User: How does this antibody Fv sit on its target, holo-[acyl-carrier-protein] synthase from the Parcubacteria group?

Target: MNSVRKNIGFDLVEIARFKKLGKNAPFFKKVFTERERLYCFLYKNPFPHLAGIFAAKEAAAKALGVNKFPFAAIEVRHAPSGKPELWLGGKRIKRVAVSISHTDTAAGAVVIVNGR

Starting design: VH: EVQLVESGGGLVQPGGSLRLSCAASGFNIRNALMSWVRQAPGKGLEWVATILIRTDDKYYLDSVKGRFTISRDSSKNTLYLQMNSLRAEDTAVYYCAPLGPTYYGYWGQGTLVTVSS VL: DIQMTQSPSSLSASVGDRVTITCKASQNVNSYLAWYQQKPGKAPKTLIYLASSLQTGVPSRFSGSGSGTDFTLTISSLQPEDFATYFCLQGKRFPFTFGQGTKVEIK

Backbone model:
């Protein structure tokens, strides 16, 4: 098969969902890796960044066609440029593009997969 | 109902080759992380390989890198493991299993590979 | 690689006993740990995922605890059908690795 297949995942998440839980909520250890939490809590307001990473994980599941990831298996990291990346089992996932953005109230993410 | 049926196992000499197949039904393998996990007779479980089908990212146990190739035919909903340069320590029952939120929640019956002279 | 070491390698217990099995990781795996039950001639069956979450259909006498490097599987009141070998699995980093197994025999 010689065609290129593109898969797109998108997710939009309300930031208030995370603010209501508070910084010490057990949910964050269940959903986010230690690296992801450390990244987010470097910001004065960590909640838009937590929501953004959550949206990226959900968008990734949709784009990769793996409907129910163990959250531990997929990690969002940031390259030195600030560009988000997806990692699986400690190894970077190739052929994906990730973009994350937020407003005052919502965070969104898109994942595009260049499949073979 | 989810079913996974492994096949292609058998007796092979050291240095030989086999191709294992895993026919999946009840779900589309494009919607899963597919793995091979093996268990030597009387021993524990050992992860062998995983494929992320939509990106074609493949991950291998170091001892099988360069000898084993995980692949698929999505039109047949089938996962493969091509095993070359087989060694005695590759003797095991080979299972295919999707990796999901509960890790390996579904397993096939396994197919036995015996590598002996 | 992350090595998973289970203790004990085998044990015998009576019906109704509380049984504990431990799994120690050579590196921090956070809560990315599952427990499996395997009976002779059968494929493994998931008991616990994410260290402490009970898989659907698994009896409540099974529970998991721990995080980081030290994890415990507990059977609160051992039943005759719990004769099996139990394995932990870390799912944080490739290669994913299993503990060597703990065989539970009922007296």
């Amino acid at each position: 098969m010689n065609s290129v297949r593109k898969n797109i995942g998108f997710d939009l998440v309300e930031i208030a969902r995370f603010k209501k839980l508070g910084k010490n909520a057990p949910f964050f250890k269940k959903v986010f890796t230690e690296r992801e939490r450390l990244y987010c809590f470097l910001y004065k307001n960590p909640f838009p960044h937590l929501a953004g990473i959550f949206a990226a994980k959900e968008a990734a599941a949709k784009a990769l066609g793996v409907n129910k990831f163990p959250f531990a298996a997929i990690e969002v990291r940031h390259a030195p440029s600030g560009k988000p990346e997806l990692w699986l089992g400690g190894k970077r996932i190739k052929r994906v593009a990730v973009s994350i953005s937020h407003t005052d109230t919502a965070a969104g993410a898109v994942v595009i997969v260049n499949g073979r | 109902e989810v079913q996974l049926v492994e096949s292609g196992g058998g007796l092979v000499q050291p240095g030989g080759s086999l191709r294992l197949s895993c026919a999946a039904s009840g779900f589309n393998i494009r919607n899963a992380l597919m793995s091979w996990v093996r268990q030597a007779p009387g021993k524990g479980l050992e992860w062998v390989a995983t494929i992320l089908i939509r990106t074609d990212d493949k991950y291998y146990l170091d001892s099988v890198k360069g000898r084993f190739t995980i692949s698929r035919d999505s039109s047949k909903n089938t996962l493969y493991l091509q095993m070359n340069s087989l060694r005695a320590e590759d003797t095991a029952v080979y299972y295919c299993a999707p990796l999901g939120p509960t890790y390996y929640g579904y397993w096939g019956q396994g197919t036995l590979v015996t590598v002996s002279s | 690689d992350i090595q998973m070491t289970q203790s004990p390698s085998s044990l015998s217990a009576s019906v109704g006993d509380r049984v504990t099995i431990t799994c120690k990781a050579s590196q921090n795996v956070n809560s990315y740990l599952a427990w499996y039950q395997q009976k002779p001639g059968k494929a493994p069956k998931t008991l616990i995922y994410l260290a402490s979450s009970l898989q659907t259909g698994v009896p409540s006498r099974f529970s998991g605890s721990g995080s980081g490097t030290d994890f415990t599987l507990t059977i609160s009141s051992l039943q005759p059908e719990d004769f099996a070998t139990y394995f932990c699995l870390q799912g944080k980093r490739f290669p994913f690795t299993f503990g060597q197994g703990t065989k539970v025999e009922i007296k």

Expert: Every structure and effect described here comes from computational prediction, not measurement. HC and LC mark the antibody's heavy and light chains, and numbering is sequential along each chain.

In CDR-H2, HC L52 lies against target L64 and I93, while HC R54 hydrogen-bonds to target N7 and the A63 backbone. HC L33, HC Y59 and LC F94 gather around target L88, and LC Y32 meets target A72. This design is our first reference, the best so far, on which mutations are made.

User: What does LC S53N do?

Expert: Predicted binding is about the same, so the reference stays. The CDR-L2 serine has no steady partner, and asparagine only grazes target K30.

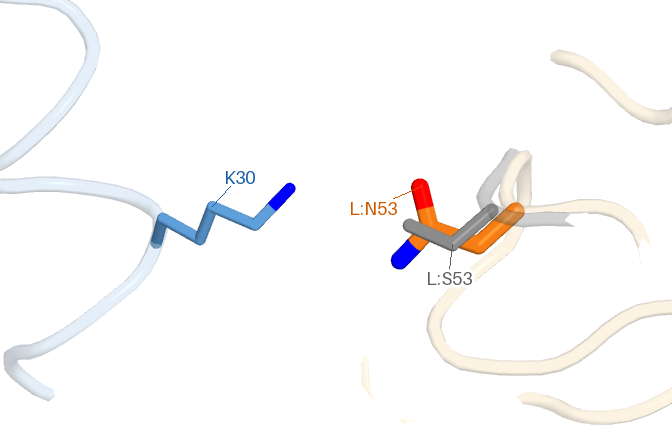
LC S53N near target K30, with the old side chain gray, the new one orange and target residues blue. In every panel, a dashed line is a polar contact in that particular model; a bond that most other predictions lack is treated as absent in the text.

User: And HC L33Q?

Expert: The modelled interaction gets much weaker. This CDR-H1 leucine rests against target F69 and L88, and with glutamine the antibody cannot be placed reliably. A polar amide probably suits that greasy patch poorly.

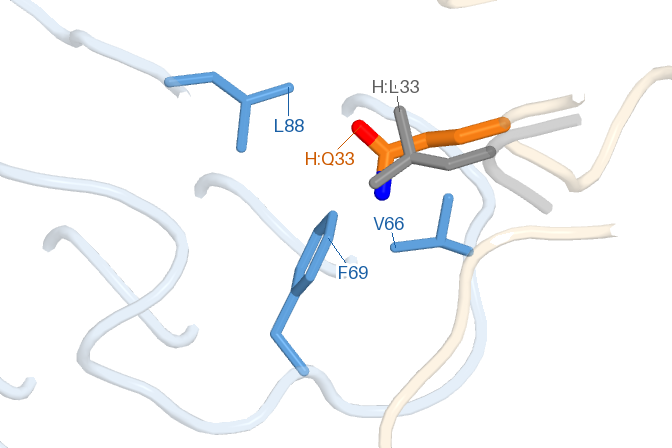
HC L33Q with target V66, F69 and L88.

User: What about HC P101S with HC Y103F?

Expert: The pair is computed to be roughly neutral and is not kept. In CDR-H3, serine preserves proline's contact with target K68 and adds a backbone hydrogen bond to it. Tyrosine skims target A72, and phenylalanine skims target P70 instead.

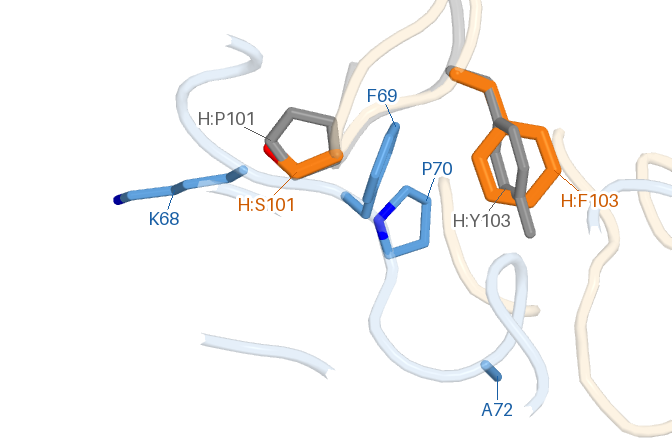
HC P101S and HC Y103F with target K68, F69, P70 and A72.

User: How does HC T102K fare?

Expert: It gives a far better predicted binder, which becomes the reference. Its own contacts hardly explain this: threonine has no steady partner, and lysine only brushes target N67. Elsewhere, LC A34 and LC L89 now meet target F71, and LC Y32 reaches target A73. The CDR-H3 mutation may act indirectly, letting the light chain settle against this hydrophobic loop.

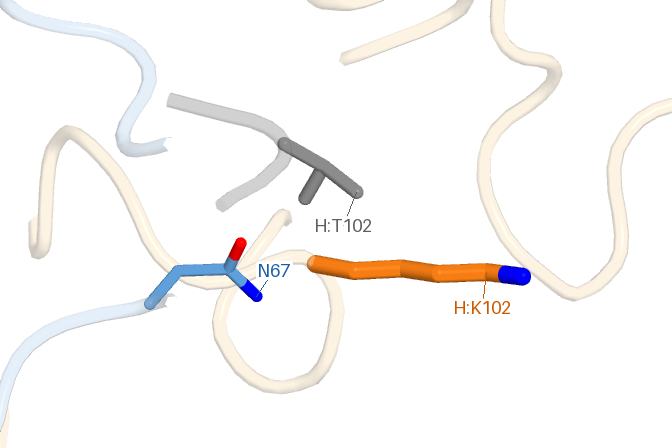
HC T102K near target N67, with the earlier binder overlaid on the variant's pose.

User: What happens with HC L52R?

Expert: It is computed to be strongly unfavorable. Leucine's fit against target L64 and I93 is lost, and no dependable binding arrangement emerges. Those nonpolar neighbors likely offer little to compensate for burying a charge.

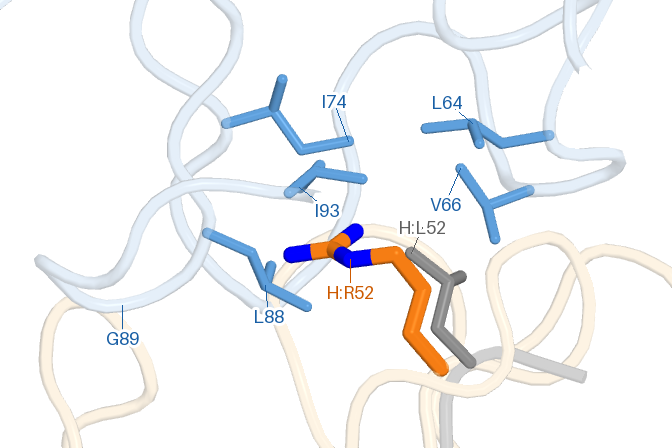
HC L52R overlaid on the reference pose, with target L64, V66, L88 and I93.

User: And HC R54N with LC F94K?

Expert: This design is a much poorer predicted binder, with an uncertain position on the target. In the reference, arginine bonds to target N7 and A63, while the CDR-L3 phenylalanine covers target L88, G89 and K91. Asparagine may be too short, and lysine would bring positive charge near target K91, but their effects cannot be separated.

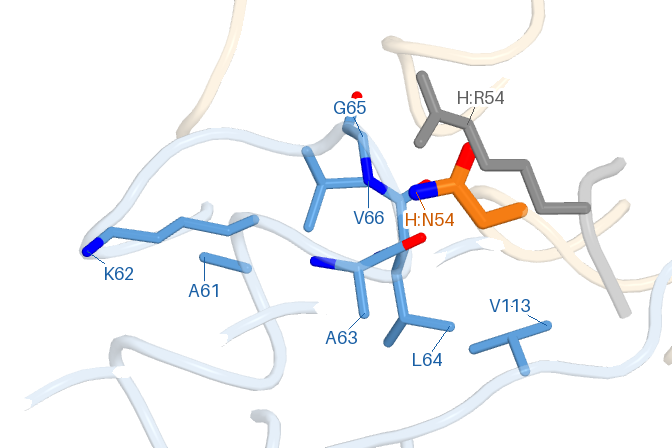
HC R54N overlaid on the reference pose, with target A63, L64 and G65.

User: What comes of HC L52S with LC L50I?

Expert: The modelled interaction weakens sharply, and the antibody finds no convincing placement. LC L50 only lightly touches target F69 and P70 in the reference. Replacing the leucine against target L64 and I93 with a small polar serine seems the likelier cause, though neither mutation is isolated.

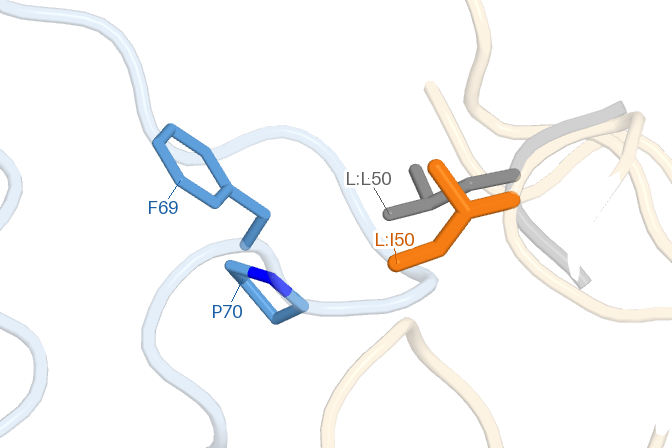
LC L50I overlaid on the reference pose, with target F69 and P70.

User: What about HC R30D?

Expert: Predicted binding hardly moves, and the reference stands. The CDR-H1 arginine sits near the similarly charged target R5, whereas aspartate just grazes target L64 and G65. Removing an apparent repulsion brings no clear benefit here.

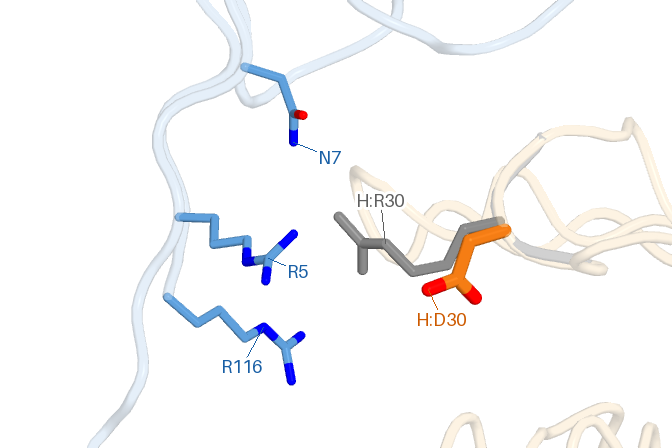
HC R30D with target R5, N7 and R116.

User: How do HC L52N and HC R54K do together?

Expert: They are computed to be highly unfavorable, leaving no trustworthy pose. Asparagine puts a polar group where leucine meets target L64 and I93. Lysine keeps the charge but lacks arginine's branched hydrogen-bonding head, which may matter for reaching target N7 and A63. Either could contribute.

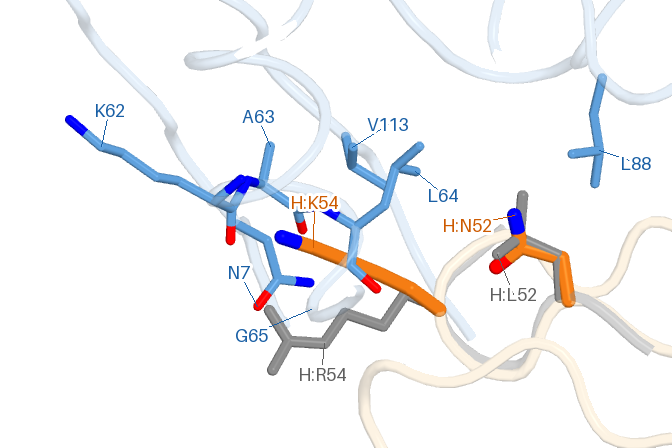
HC L52N and HC R54K overlaid on the reference pose, with target N7, A63, L64 and G65.

User: And LC F94M with LC F96D?

Expert: The result is a far poorer predicted binder. Methionine retains the contacts with target L88 and G89, including the backbone bond, but loses target K91. Aspartate gives up phenylalanine's contact with target A72. LC L89 also leaves target F71, LC G91 loses its backbone bond to target A73, and HC T55 leaves target I93. A charge beside the hydrophobic loop plausibly unsettles the fit, although methionine may share responsibility.

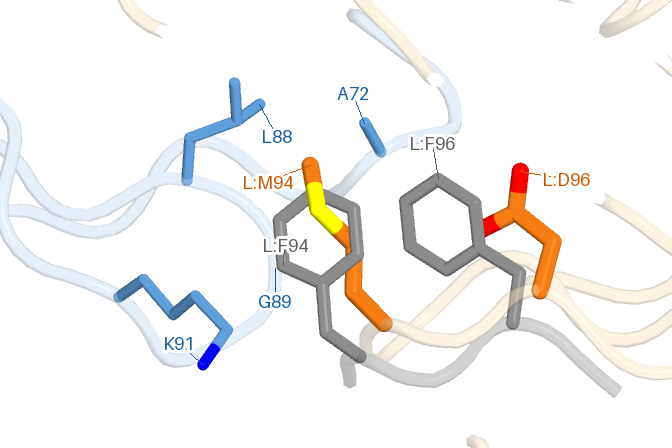
LC F94M and LC F96D with target A72, L88, G89 and K91.

User: What do HC D57Y and LC F96Y do?

Expert: The modelled interaction gets weaker. HC Y57 keeps aspartate's contact with target I93 and bond to the target K94 backbone, and spreads over target K94 and R95. However, HC T55 loses target I93, and LC Y96 only skims target A72, where phenylalanine sits snugly. The added surface apparently fails to repay those losses.

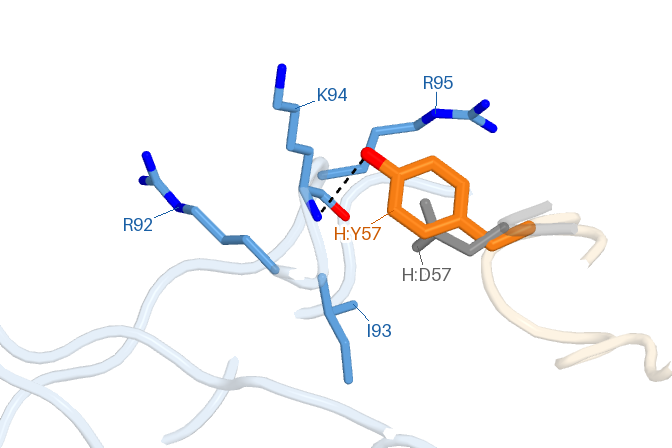
HC D57Y with target R92, I93, K94 and R95.

User: What about LC N30D with LC S31N?

Expert: The modelled interaction gets stronger, and both mutations join HC T102K in the reference. The old CDR-L1 residues make only glancing contacts. Now LC D30 rests on target T33 and hydrogen-bonds to the target E34 backbone, while LC N31 bonds to the target K30 backbone. LC K92 also gains a salt bridge with target E75. Together these seem to outweigh having LC D30 near that same negative glutamate.

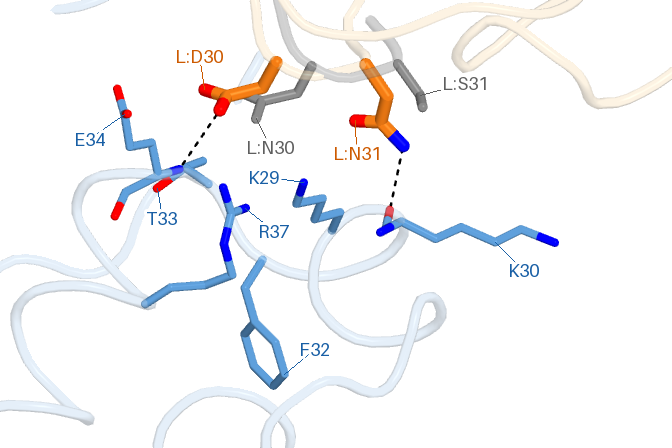
LC N30D and LC S31N with target K30, T33, E34 and R37.

User: How does HC Y59N with LC G91I fare?

Expert: That design is a poorer predicted binder. Tyrosine lies against target L88 and K91, whereas asparagine scarcely reaches the latter. Isoleucine loses glycine's backbone bond to target A73, and LC A34 parts from target F71. Heavy-chain contacts shift, with both gains and losses. The missing ring, crowding where glycine was, or both could be responsible.

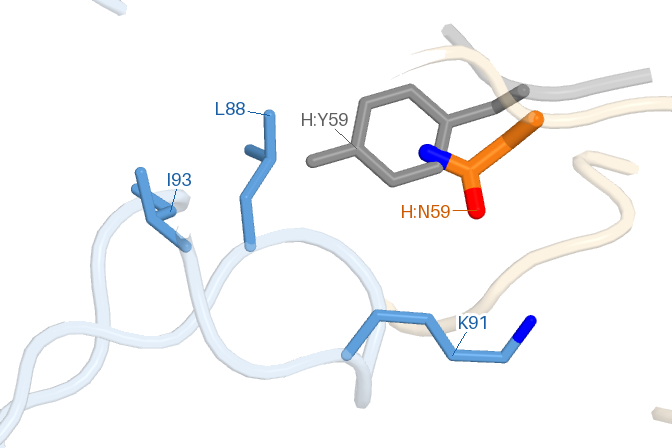
HC Y59N with target L88, K91 and I93.

User: And HC K102H with LC A34V?

Expert: The combination is computed to be very unfavorable. Neither lysine nor histidine has a steady target contact here, but valine loses alanine's contact with target F71. LC D30 slips off target T33 and lies near the negative target E34, and LC N31 loses its bond to target K30. Valine may be too bulky, or histidine may undo lysine's indirect benefit.

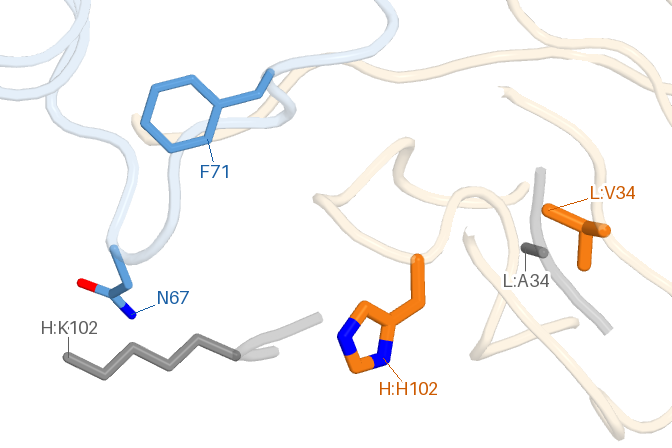
LC A34V and HC K102H with target N67 and F71.

User: What does HC Y59F do?

Expert: Predicted binding is essentially unchanged, so tyrosine stays. Phenylalanine covers target L88 and K91 just as tyrosine does, suggesting that the ring supplies the contact and the hydroxyl is dispensable.

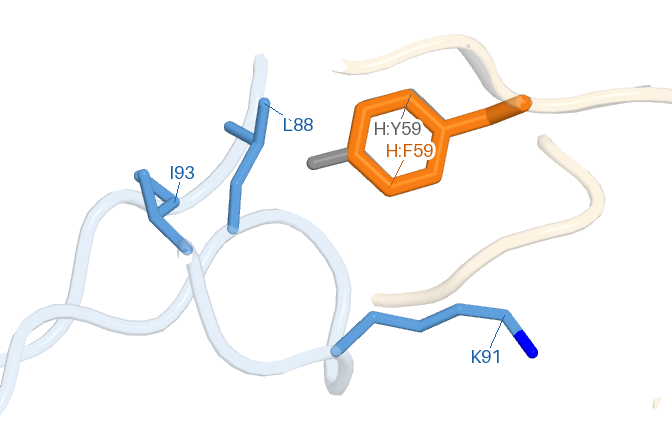
HC Y59F with target L88, K91 and I93.

User: What about HC R54P with LC D30E?

Expert: They make a poorer predicted binder. Proline still touches target L64 but loses arginine's bonds to target N7 and A63. Glutamate keeps the contact with target T33 and the bond to the target E34 backbone, yet approaches that residue's negative side chain. LC N31 loses target K30, and LC Y32 loses target A72. Either mutation could account for the decline.

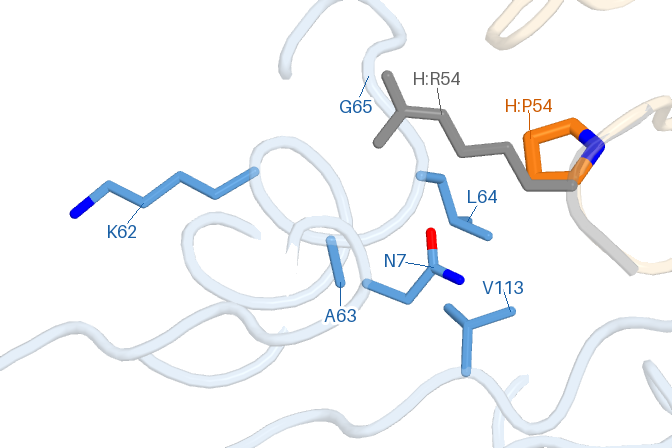
HC R54P with target N7, A63, L64 and G65.

User: Which design is best overall?

Expert: The one carrying HC T102K, LC N30D and LC S31N. It is a far better predicted binder than the start, with a confidently modelled interface.

Final design: VH: EVQLVESGGGLVQPGGSLRLSCAASGFNIRNALMSWVRQAPGKGLEWVATILIRTDDKYYLDSVKGRFTISRDSSKNTLYLQMNSLRAEDTAVYYCAPLGPKYYGYWGQGTLVTVSS VL: DIQMTQSPSSLSASVGDRVTITCKASQNVDNYLAWYQQKPGKAPKTLIYLASSLQTGVPSRFSGSGSGTDFTLTISSLQPEDFATYFCLQGKRFPFTFGQGTKVEIK

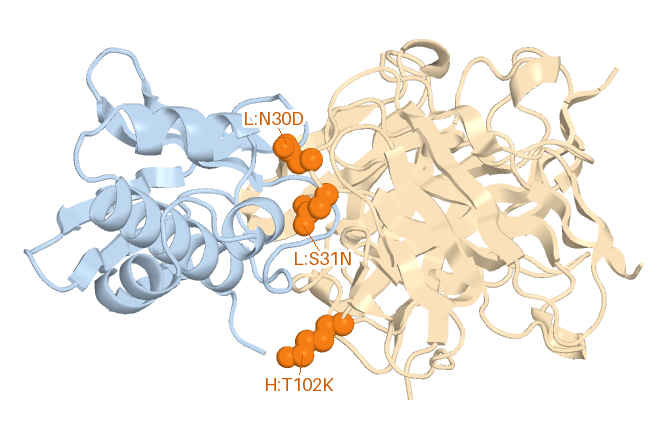
The final complex, with the target pale blue, the binder pale orange and the side chains that differ from the start as orange spheres.

User: So what does this target want from a binder?

Expert: The predictions favor nonpolar side chains on its hydrophobic patches: HC L33 against target L88, and HC L52 against target L64 and I93. Single mutations support both. Rings at HC 59, LC 94 and LC 96, small residues at LC 34 and LC 91 beside target F71 and A73, and the hydrogen-bonding HC R54 also appear preferred, though that evidence comes mostly from paired mutations.

The computed gains come from lysine at HC 102, probably acting indirectly, and from the short polar pair LC D30 and LC N31, which bond to the target backbone. The predictions argue against polar or charged replacements in the hydrophobic contacts and, less certainly, against extra bulk beside target F71 and A73.